The nanobody covered a mixed strand and helix surface on a GIY-YIG nuclease family protein from Bacteroidales, where an exposed strand edge lay beside a hydrophobic patch bordered by charged side chains.

Target sequence: MKKNCWVYILRNESGEITIGFSVDMDEKFTEISMRKEKLYYLRPFEEPFDGLAHKHLLDSLSKDTINLLVRRNREQTEIYKEVFRKMQ

Starting nanobody (VHH) sequence: QVQLVESGGGLVQAGGSLRLSCAASGYTLSSLNKGWFRQAPGKEREGVAAMLVKDKKILYADSVKGRFTISRDKGKNTVYLQMDSLKPEDTATYYCAAFPDDSSRGGSIQWGQGTQVTVSS

Predicted starting complex, target first:
């Protein structure tokens, strides 16, 4: 399996942003869905430490820069969300 | 507050072994992911090994698989890195880190001060 780590961004009803990573995104996706937070960004990585590094980079960025990256990745994020929904 | 203190670094010949320790003070180590990272002069800090607590999974960089082992004491706030079959390429400052799976934007990894490992040929 070539997608061994995922970096994600969540947004709650108040607009607060959470940035995370997971090595078991099927399980994480179920957890997120139960909390009704909006999944705003999904990006896969083959190497888990590359995903962790990416998560930590995002932690350091301004909100405006994060919003730009989210928009640039939106189509891919929606494709991955549909994949995970079908696996539920 | 959580503070991380590394120990066990030093000078060792190629093929030798070292065991690094990371002691945590405070209340959070058992619930946080723990890991070891390293940085050689002129290079970016890279992940070496990590324990992912909720996933119950251990990660290793490909360059250290089969040679390094991460572990921790049961019921204690100490994480170890056993380094065997050391190579000159392993020369770096080694940092202990504690970090959650996710956090608010602007969240931080908690880093130790680092311990030097130098492997001579």
């Amino acid at each position: 399996m070539k997608k061994n780590c995922w970096v994600y961004i969540l947004r709650n009803e108040s607009g607060e942003i959470t940035i995370g990573f997971s090595v078991d995104m099927d399980e994480k996706f179920t957890e997120i869905s139960m909390r009704k937070e909006k999944l705003y960004y999904l990006r896969p990585f083959e190497e888990p430490f590359d995903g962790l590094a990416h998560k930590h980079l995002l932690d350091s960025l301004s909100k405006d820069t994060i919003n730009l990256l989210v928009r640039r990745n939106r189509e891919q994020t929606e494709i991955y969300k549909e994949v995970f929904r079908k696996m539920q | 507050q959580v503070q991380l203190v590394e120990s066990g670094g030093g000078l060792v010949q190629a093929g030798g072994s070292l065991r690094l320790s990371c002691a945590a003070s405070g209340y959070t180590l058992s619930s946080l992911n723990k890991g070891w990272f390293r940085q050689a002069p002129g290079k970016e800090r890279e992940g070496v090994a990590a324990m992912l607590v909720k996933d119950k999974k251990i990660l290793y960089a490909d360059s250290v698989k089969g040679r390094f082992t991460i572990s921790r004491d049961k019921g204690k706030n100490t994480v170890y890195l056993q380094m065997d079959s050391l190579k000159p390429e392993d020369t770096a400052t080694y940092y202990c880190a504690a970090f959650p799976d996710d956090s608010s934007r602007g969240g931080s990894i908690q880093w130790g001060q680092g311990t030097q490992v130098t492997v001579s040929s």

All structures and effects on binding came from computational prediction, and none was measured. Residues were numbered sequentially along each chain, without an antibody numbering scheme.

In the starting model, the binder's CDR3 loop formed backbone hydrogen bonds with target I17, I19, F21 and D59, while its CDR2 lay against target F21, V23, P48 and F49. Each candidate was made from the running best, initially this design, and compared with it.

## Candidate 1: L52P

L52P, in the binder's CDR2, was computed to be strongly unfavorable. The leucine had rested against target F21 and V23, and with proline the complex could not be modelled confidently. Proline reaches less far and restricts the backbone, so it may have both weakened this hydrophobic contact and distorted the loop.

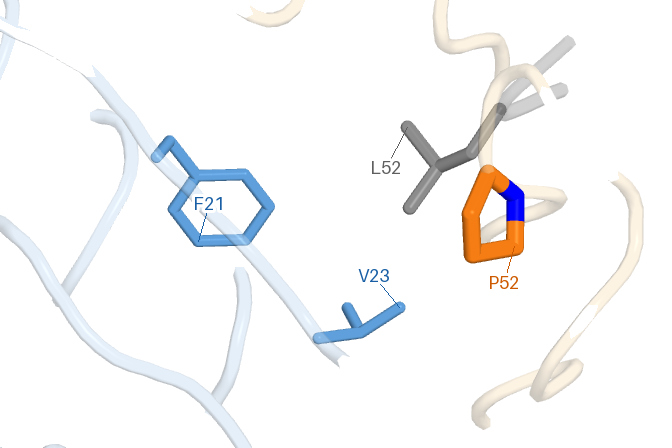
L52P is shown near target F21 and V23, with the old side chain in gray, the new one in orange and target residues in blue. Only one of the repeated predictions is pictured each time, with dashes for its possible hydrogen bonds; the description keeps to bonds found in a majority of the models.

## Candidate 2: R105D

The CDR3 substitution R105D scored below the running best. The arginine had paired its backbone with target I17, packed against I19 and I66, and hydrogen-bonded to the backbone of L61. The short, acidic aspartate held no consistent contact. Elsewhere, binder F37 gained packing with target F49 and binder D102 a salt bridge with target K28, but these apparently did not compensate.

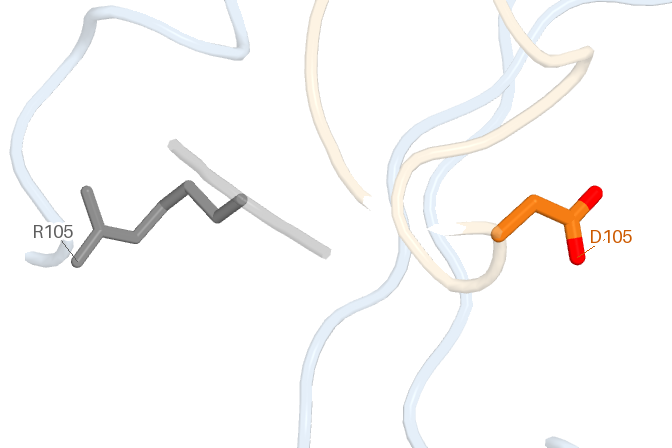
R105D is shown with the old binder superimposed on the new pose, and no target residue is near enough to be drawn.

## Candidate 3: K57M

With K57M in CDR2, the nanobody was expected to be a much weaker binder. The lysine had only grazed target V23, yet replacing it with an uncharged methionine left no reliable pose. So marginal a contact did not explain the result.

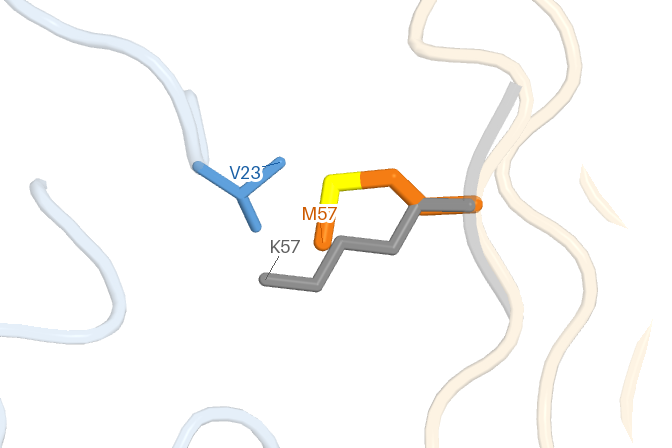
K57M is shown beside target V23.

## Candidate 4: S104Y

S104Y, in CDR3, was computed to be favorable and became the running best. The serine had made only glancing contact with target I17 and D59. The larger tyrosine packed against target E16, and neighboring binder R105 gained packing with target I17. Added contact along the strand was a plausible contributor.

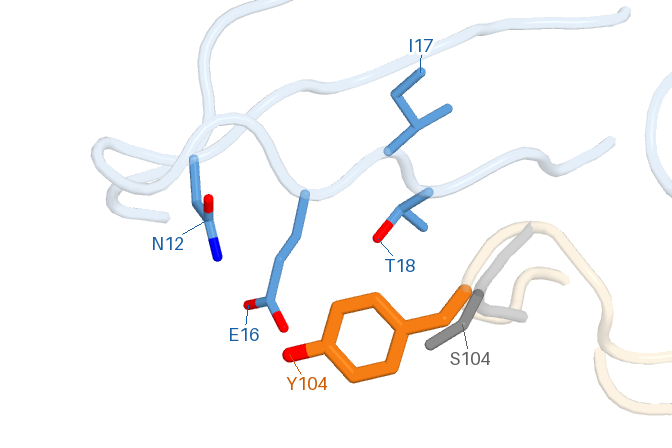
S104Y is shown with target N12, E16, I17 and T18.

## Candidate 5: R105P

R105P scored far below the running best, which now carried Y104. Proline still packed against target I17, I19 and I66, but the arginine's contact with K63 and its hydrogen bonds to the I17 and L61 backbones were gone. Binder Y104 gained packing with target T18, while binder D102 lost both its T18 contact and a salt bridge with target R35. Because proline has no backbone NH to donate, it was probably ill suited to pairing with the strand.

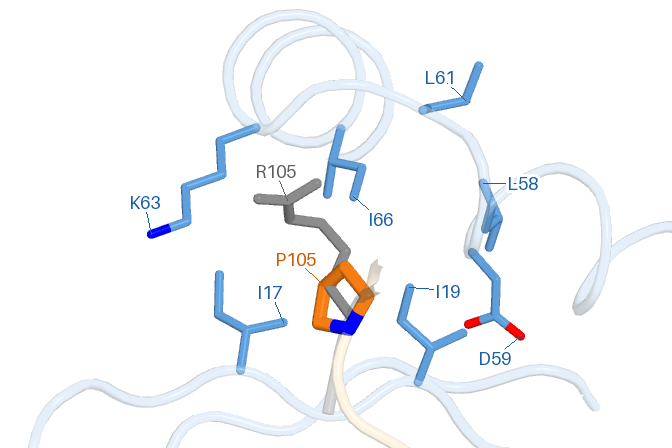
R105P is shown among target I17, I19, L61, K63 and I66.

## Candidate 6: Y104F

Y104F scored about level with the running best, and the tyrosine was retained. Phenylalanine lay against target E16 just as tyrosine had, suggesting that the hydroxyl group contributed little.

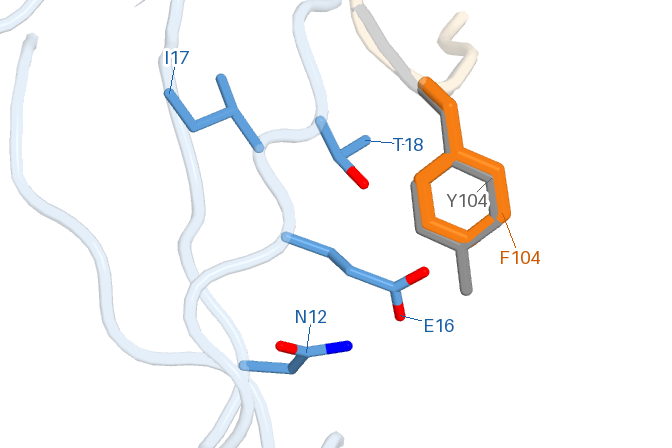
Y104F is shown with target N12, E16, I17 and T18.

## Candidate 7: F99E

F99E, near the start of CDR3, was computed to be highly unfavorable. The phenylalanine had packed against target F21 and target L52, and the glutamate variant had no dependable placement. Removing an aromatic ring and bringing a charge into this hydrophobic patch were both likely to be costly.

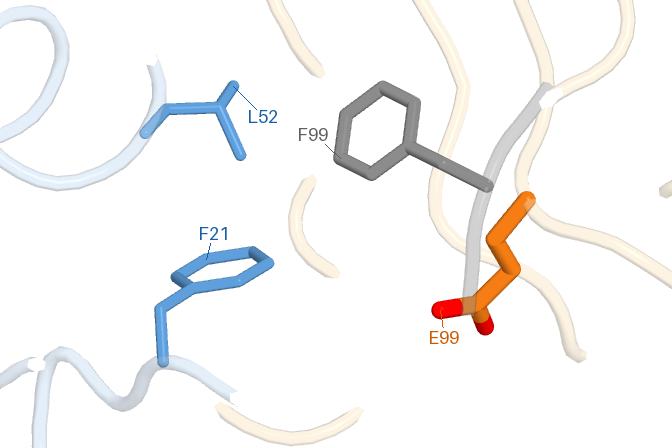
F99E is shown near target F21 and L52, with the variant overlaid on the earlier design's pose.

## Candidate 8: D101M

The candidate carrying D101M in CDR3 was expected to be a far weaker binder. In the running best, the aspartate formed a backbone hydrogen bond with target F21 and a salt bridge with target K28. Methionine, longer and uncharged, could not supply that salt bridge, and no confident binding mode emerged.

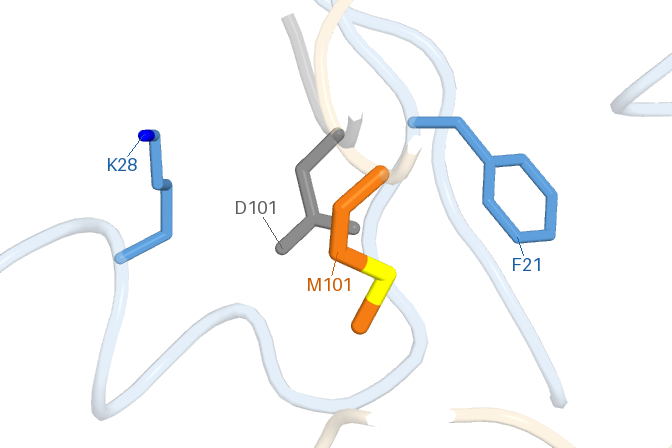
D101M is shown with target F21 and K28.

## Candidate 9: D101E

D101E also scored far below the running best. Glutamate preserved the negative charge that had faced target K28, but the pose was again uncertain. Charge alone was therefore insufficient, and the short aspartate may have been needed to fit where the loop met target F21.

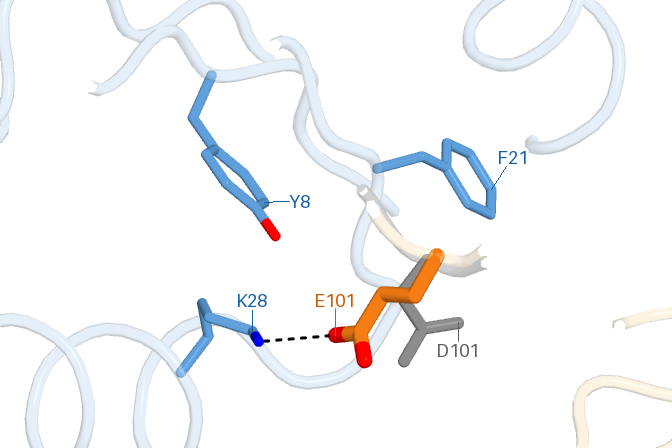
D101E is shown with target Y8, F21 and K28.

## Candidate 10: K54E and D55W

Together, the CDR2 substitutions K54E and D55W were computed to be strongly unfavorable. Binder K54 had formed a salt bridge with target E31 while lying near the like-charged K28, and binder D55 had packed against target V23. The variant could not be placed reliably. Charge reversal next to E31 or tryptophan's bulk next to V23 could have been responsible, but the two were not tested separately.

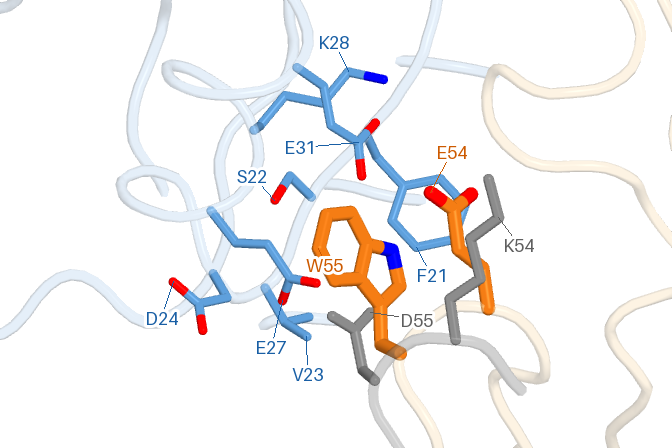
K54E and D55W are shown near target V23, E27, K28 and E31.

## Candidate 11: L59N and D101E

Combining L59N in CDR2 with D101E gave a candidate expected to be a much weaker binder. The leucine had covered target P48 and F49, the aspartate had engaged target F21 and K28, and no credible pose remained. Polar asparagine seemed a poor match for a nonpolar surface, but D101E alone had already caused a large decline, so the effect of L59N was unresolved.

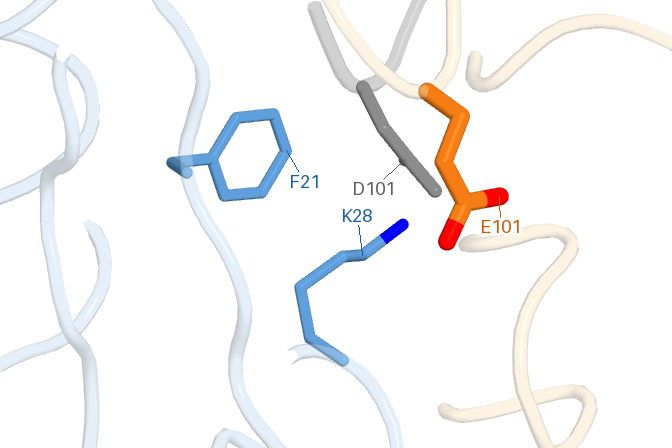
D101E is shown near target F21 and K28, with the variant superimposed on the earlier design's pose.

## Candidate 12: P100G

P100G, in CDR3, scored far below the running best. The proline had only brushed target F21 and K55, and glycine kept just the light K55 contact. Farther along the loop, binder D102 lost its salt bridge with target R35, and binder R105 lost packing with target I19 and K63. These indirect losses suggested that the rigid proline held CDR3 in a shape that flexible glycine could not maintain.

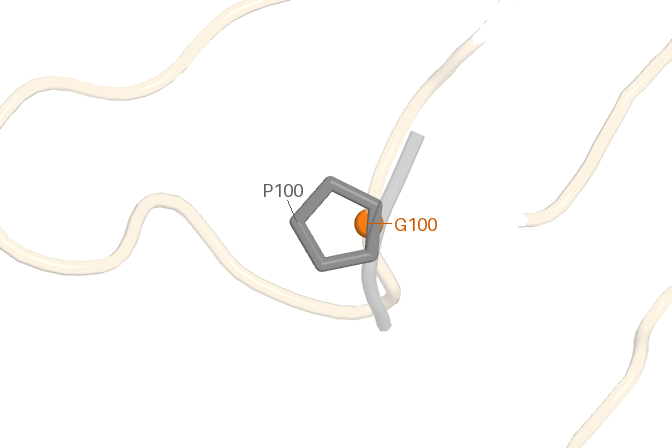
P100G is shown with no target residue close enough to appear.

## Candidate 13: L52Y

The binder substitution L52Y was computed to be very unfavorable. Leucine's packing against target F21 and V23 gave way to an uncertain pose, as it had with proline. Tyrosine may have been too bulky, and the two results together pointed to a site that fitted leucine's size and shape closely.

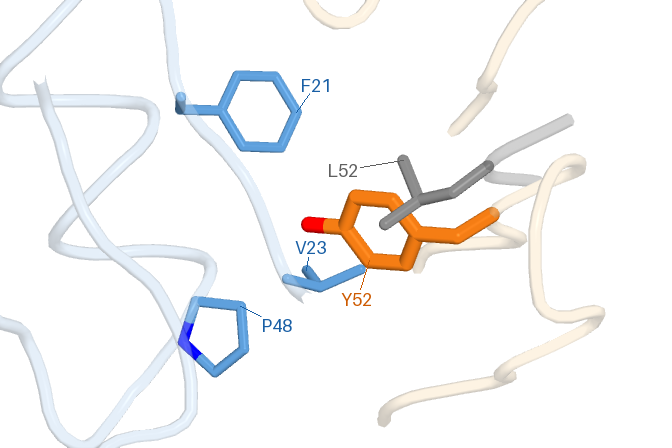
Binder L52Y is shown with target F21, V23 and P48.

## Candidate 14: L59E and R105K

With both L59E and R105K, the nanobody was expected to be a far weaker binder. The leucine's contacts with target P48 and F49 and the arginine's network from target I17 to I66 were replaced by a low-confidence arrangement. Glutamate brought charge to a nonpolar site, while lysine kept the positive charge without arginine's broad hydrogen-bonding group. The decline could not be assigned to either alone.

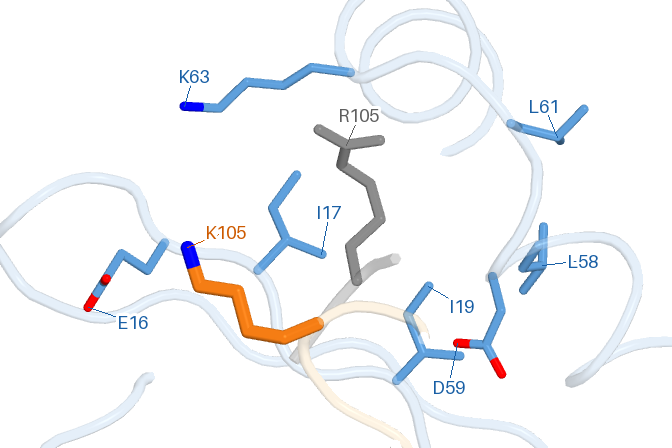
R105K is shown near target I17, I19, L61 and K63, with the variant overlaid on the earlier design's pose.

## Candidate 15: D101A

D101A scored far below the running best. Alanine removed the carboxylate that had paired with target K28, and the complex was not confidently modelled. Since a small side chain fared poorly too, excess bulk could not explain every result here. The position appeared to need aspartate's combination of length and charge.

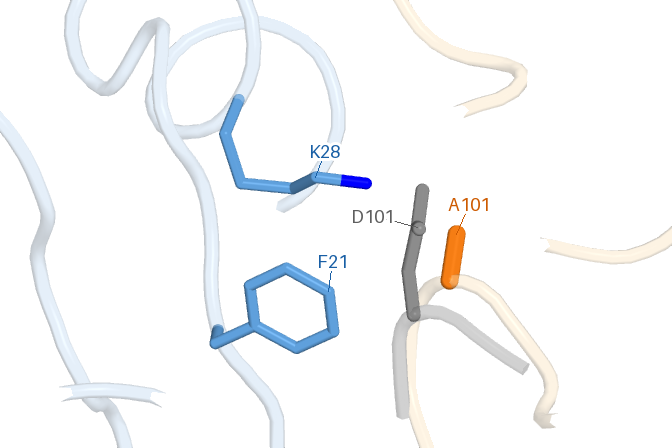
D101A is shown near target F21 and K28, with the variant placed on the earlier design's pose.

## Candidate 16: D102E

D102E, in CDR3, was computed to be favorable and joined S104Y in the running best. Glutamate kept the aspartate's hydrogen bond to target Y8, packing with Y8 and T18, and salt bridge with R35, and it added contact with G20. Binder F99 lost its packing with target F21. The extra methylene, in contrast to its effect at binder position 101, appeared to improve the fit.

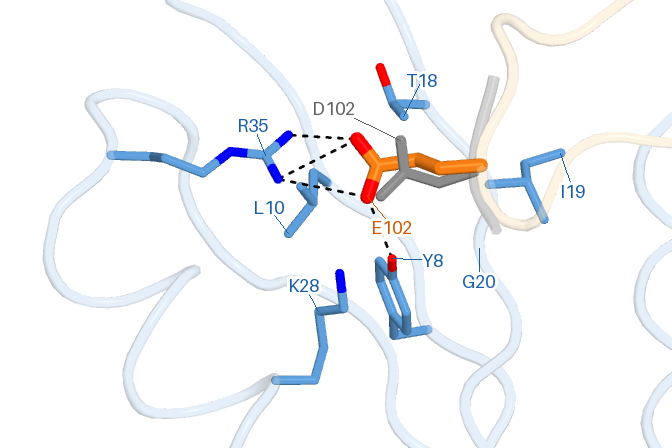
D102E is shown among target Y8, T18, G20 and R35.

## Candidate 17: Y104P and G107S

The CDR3 pair Y104P and G107S scored above the running best, and both were carried forward. By this stage the tyrosine only lightly touched target E16, I17, T18 and D59, and proline kept similarly faint contacts, except with E16. Binder G107 had formed a backbone hydrogen bond with target D59, which serine merely grazed. These contacts did not account for the gain. Both substitutions could have stiffened the loop, but neither was tested alone.

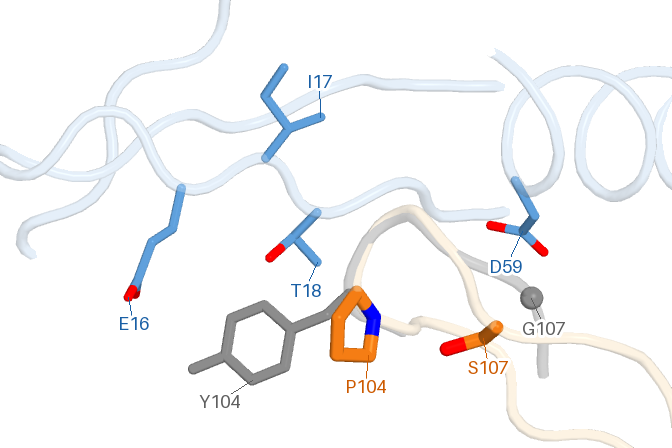
Y104P and G107S are shown with target E16, I17, T18 and D59.

## Resulting design and interface preferences

The best design overall carried D102E, S104P and G107S. It had a confidently modelled interface and was expected to be a much stronger binder than the starting nanobody.

Final sequence: QVQLVESGGGLVQAGGSLRLSCAASGYTLSSLNKGWFRQAPGKEREGVAAMLVKDKKILYADSVKGRFTISRDKGKNTVYLQMDSLKPEDTATYYCAAFPDESPRGSSIQWGQGTQVTVSS

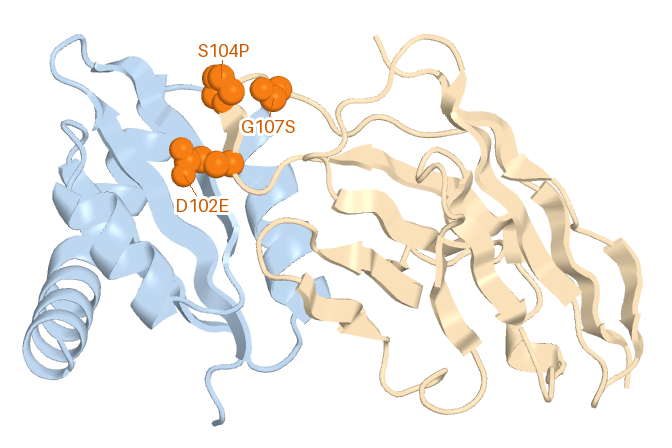
The whole final complex is shown with the target in pale blue, the binder in pale orange and the side chains that differ from the start as orange spheres.

The predictions favored a CDR3 whose backbone paired with the target strand, through binder D101, S103 and R105 opposite target F21, I19 and I17. They favored aspartate at binder position 101 over every alternative tried, although its salt bridge with target K28 was absent from the final model. Position 102 was best served by the longer glutamate, reaching target Y8, G20 and R35, and position 105 by arginine, which combined packing with a hydrogen bond to the target L61 backbone. Proline was preferred at binder position 100, while position 104 accepted an aromatic ring or, together with S107, proline.

On the adjoining patch, the predictions favored well-fitted hydrophobic side chains: binder L52 against target F21 and V23, and binder F99 against target L52 and H56. Binder L59 on target P48 and F49, and binder K54 opposite target E31, also appeared worth keeping, though they were changed only in paired substitutions. The computed results argued against proline or tyrosine at binder position 52, methionine at 57, glutamate at 99, glycine at 100, and aspartate or proline at 105.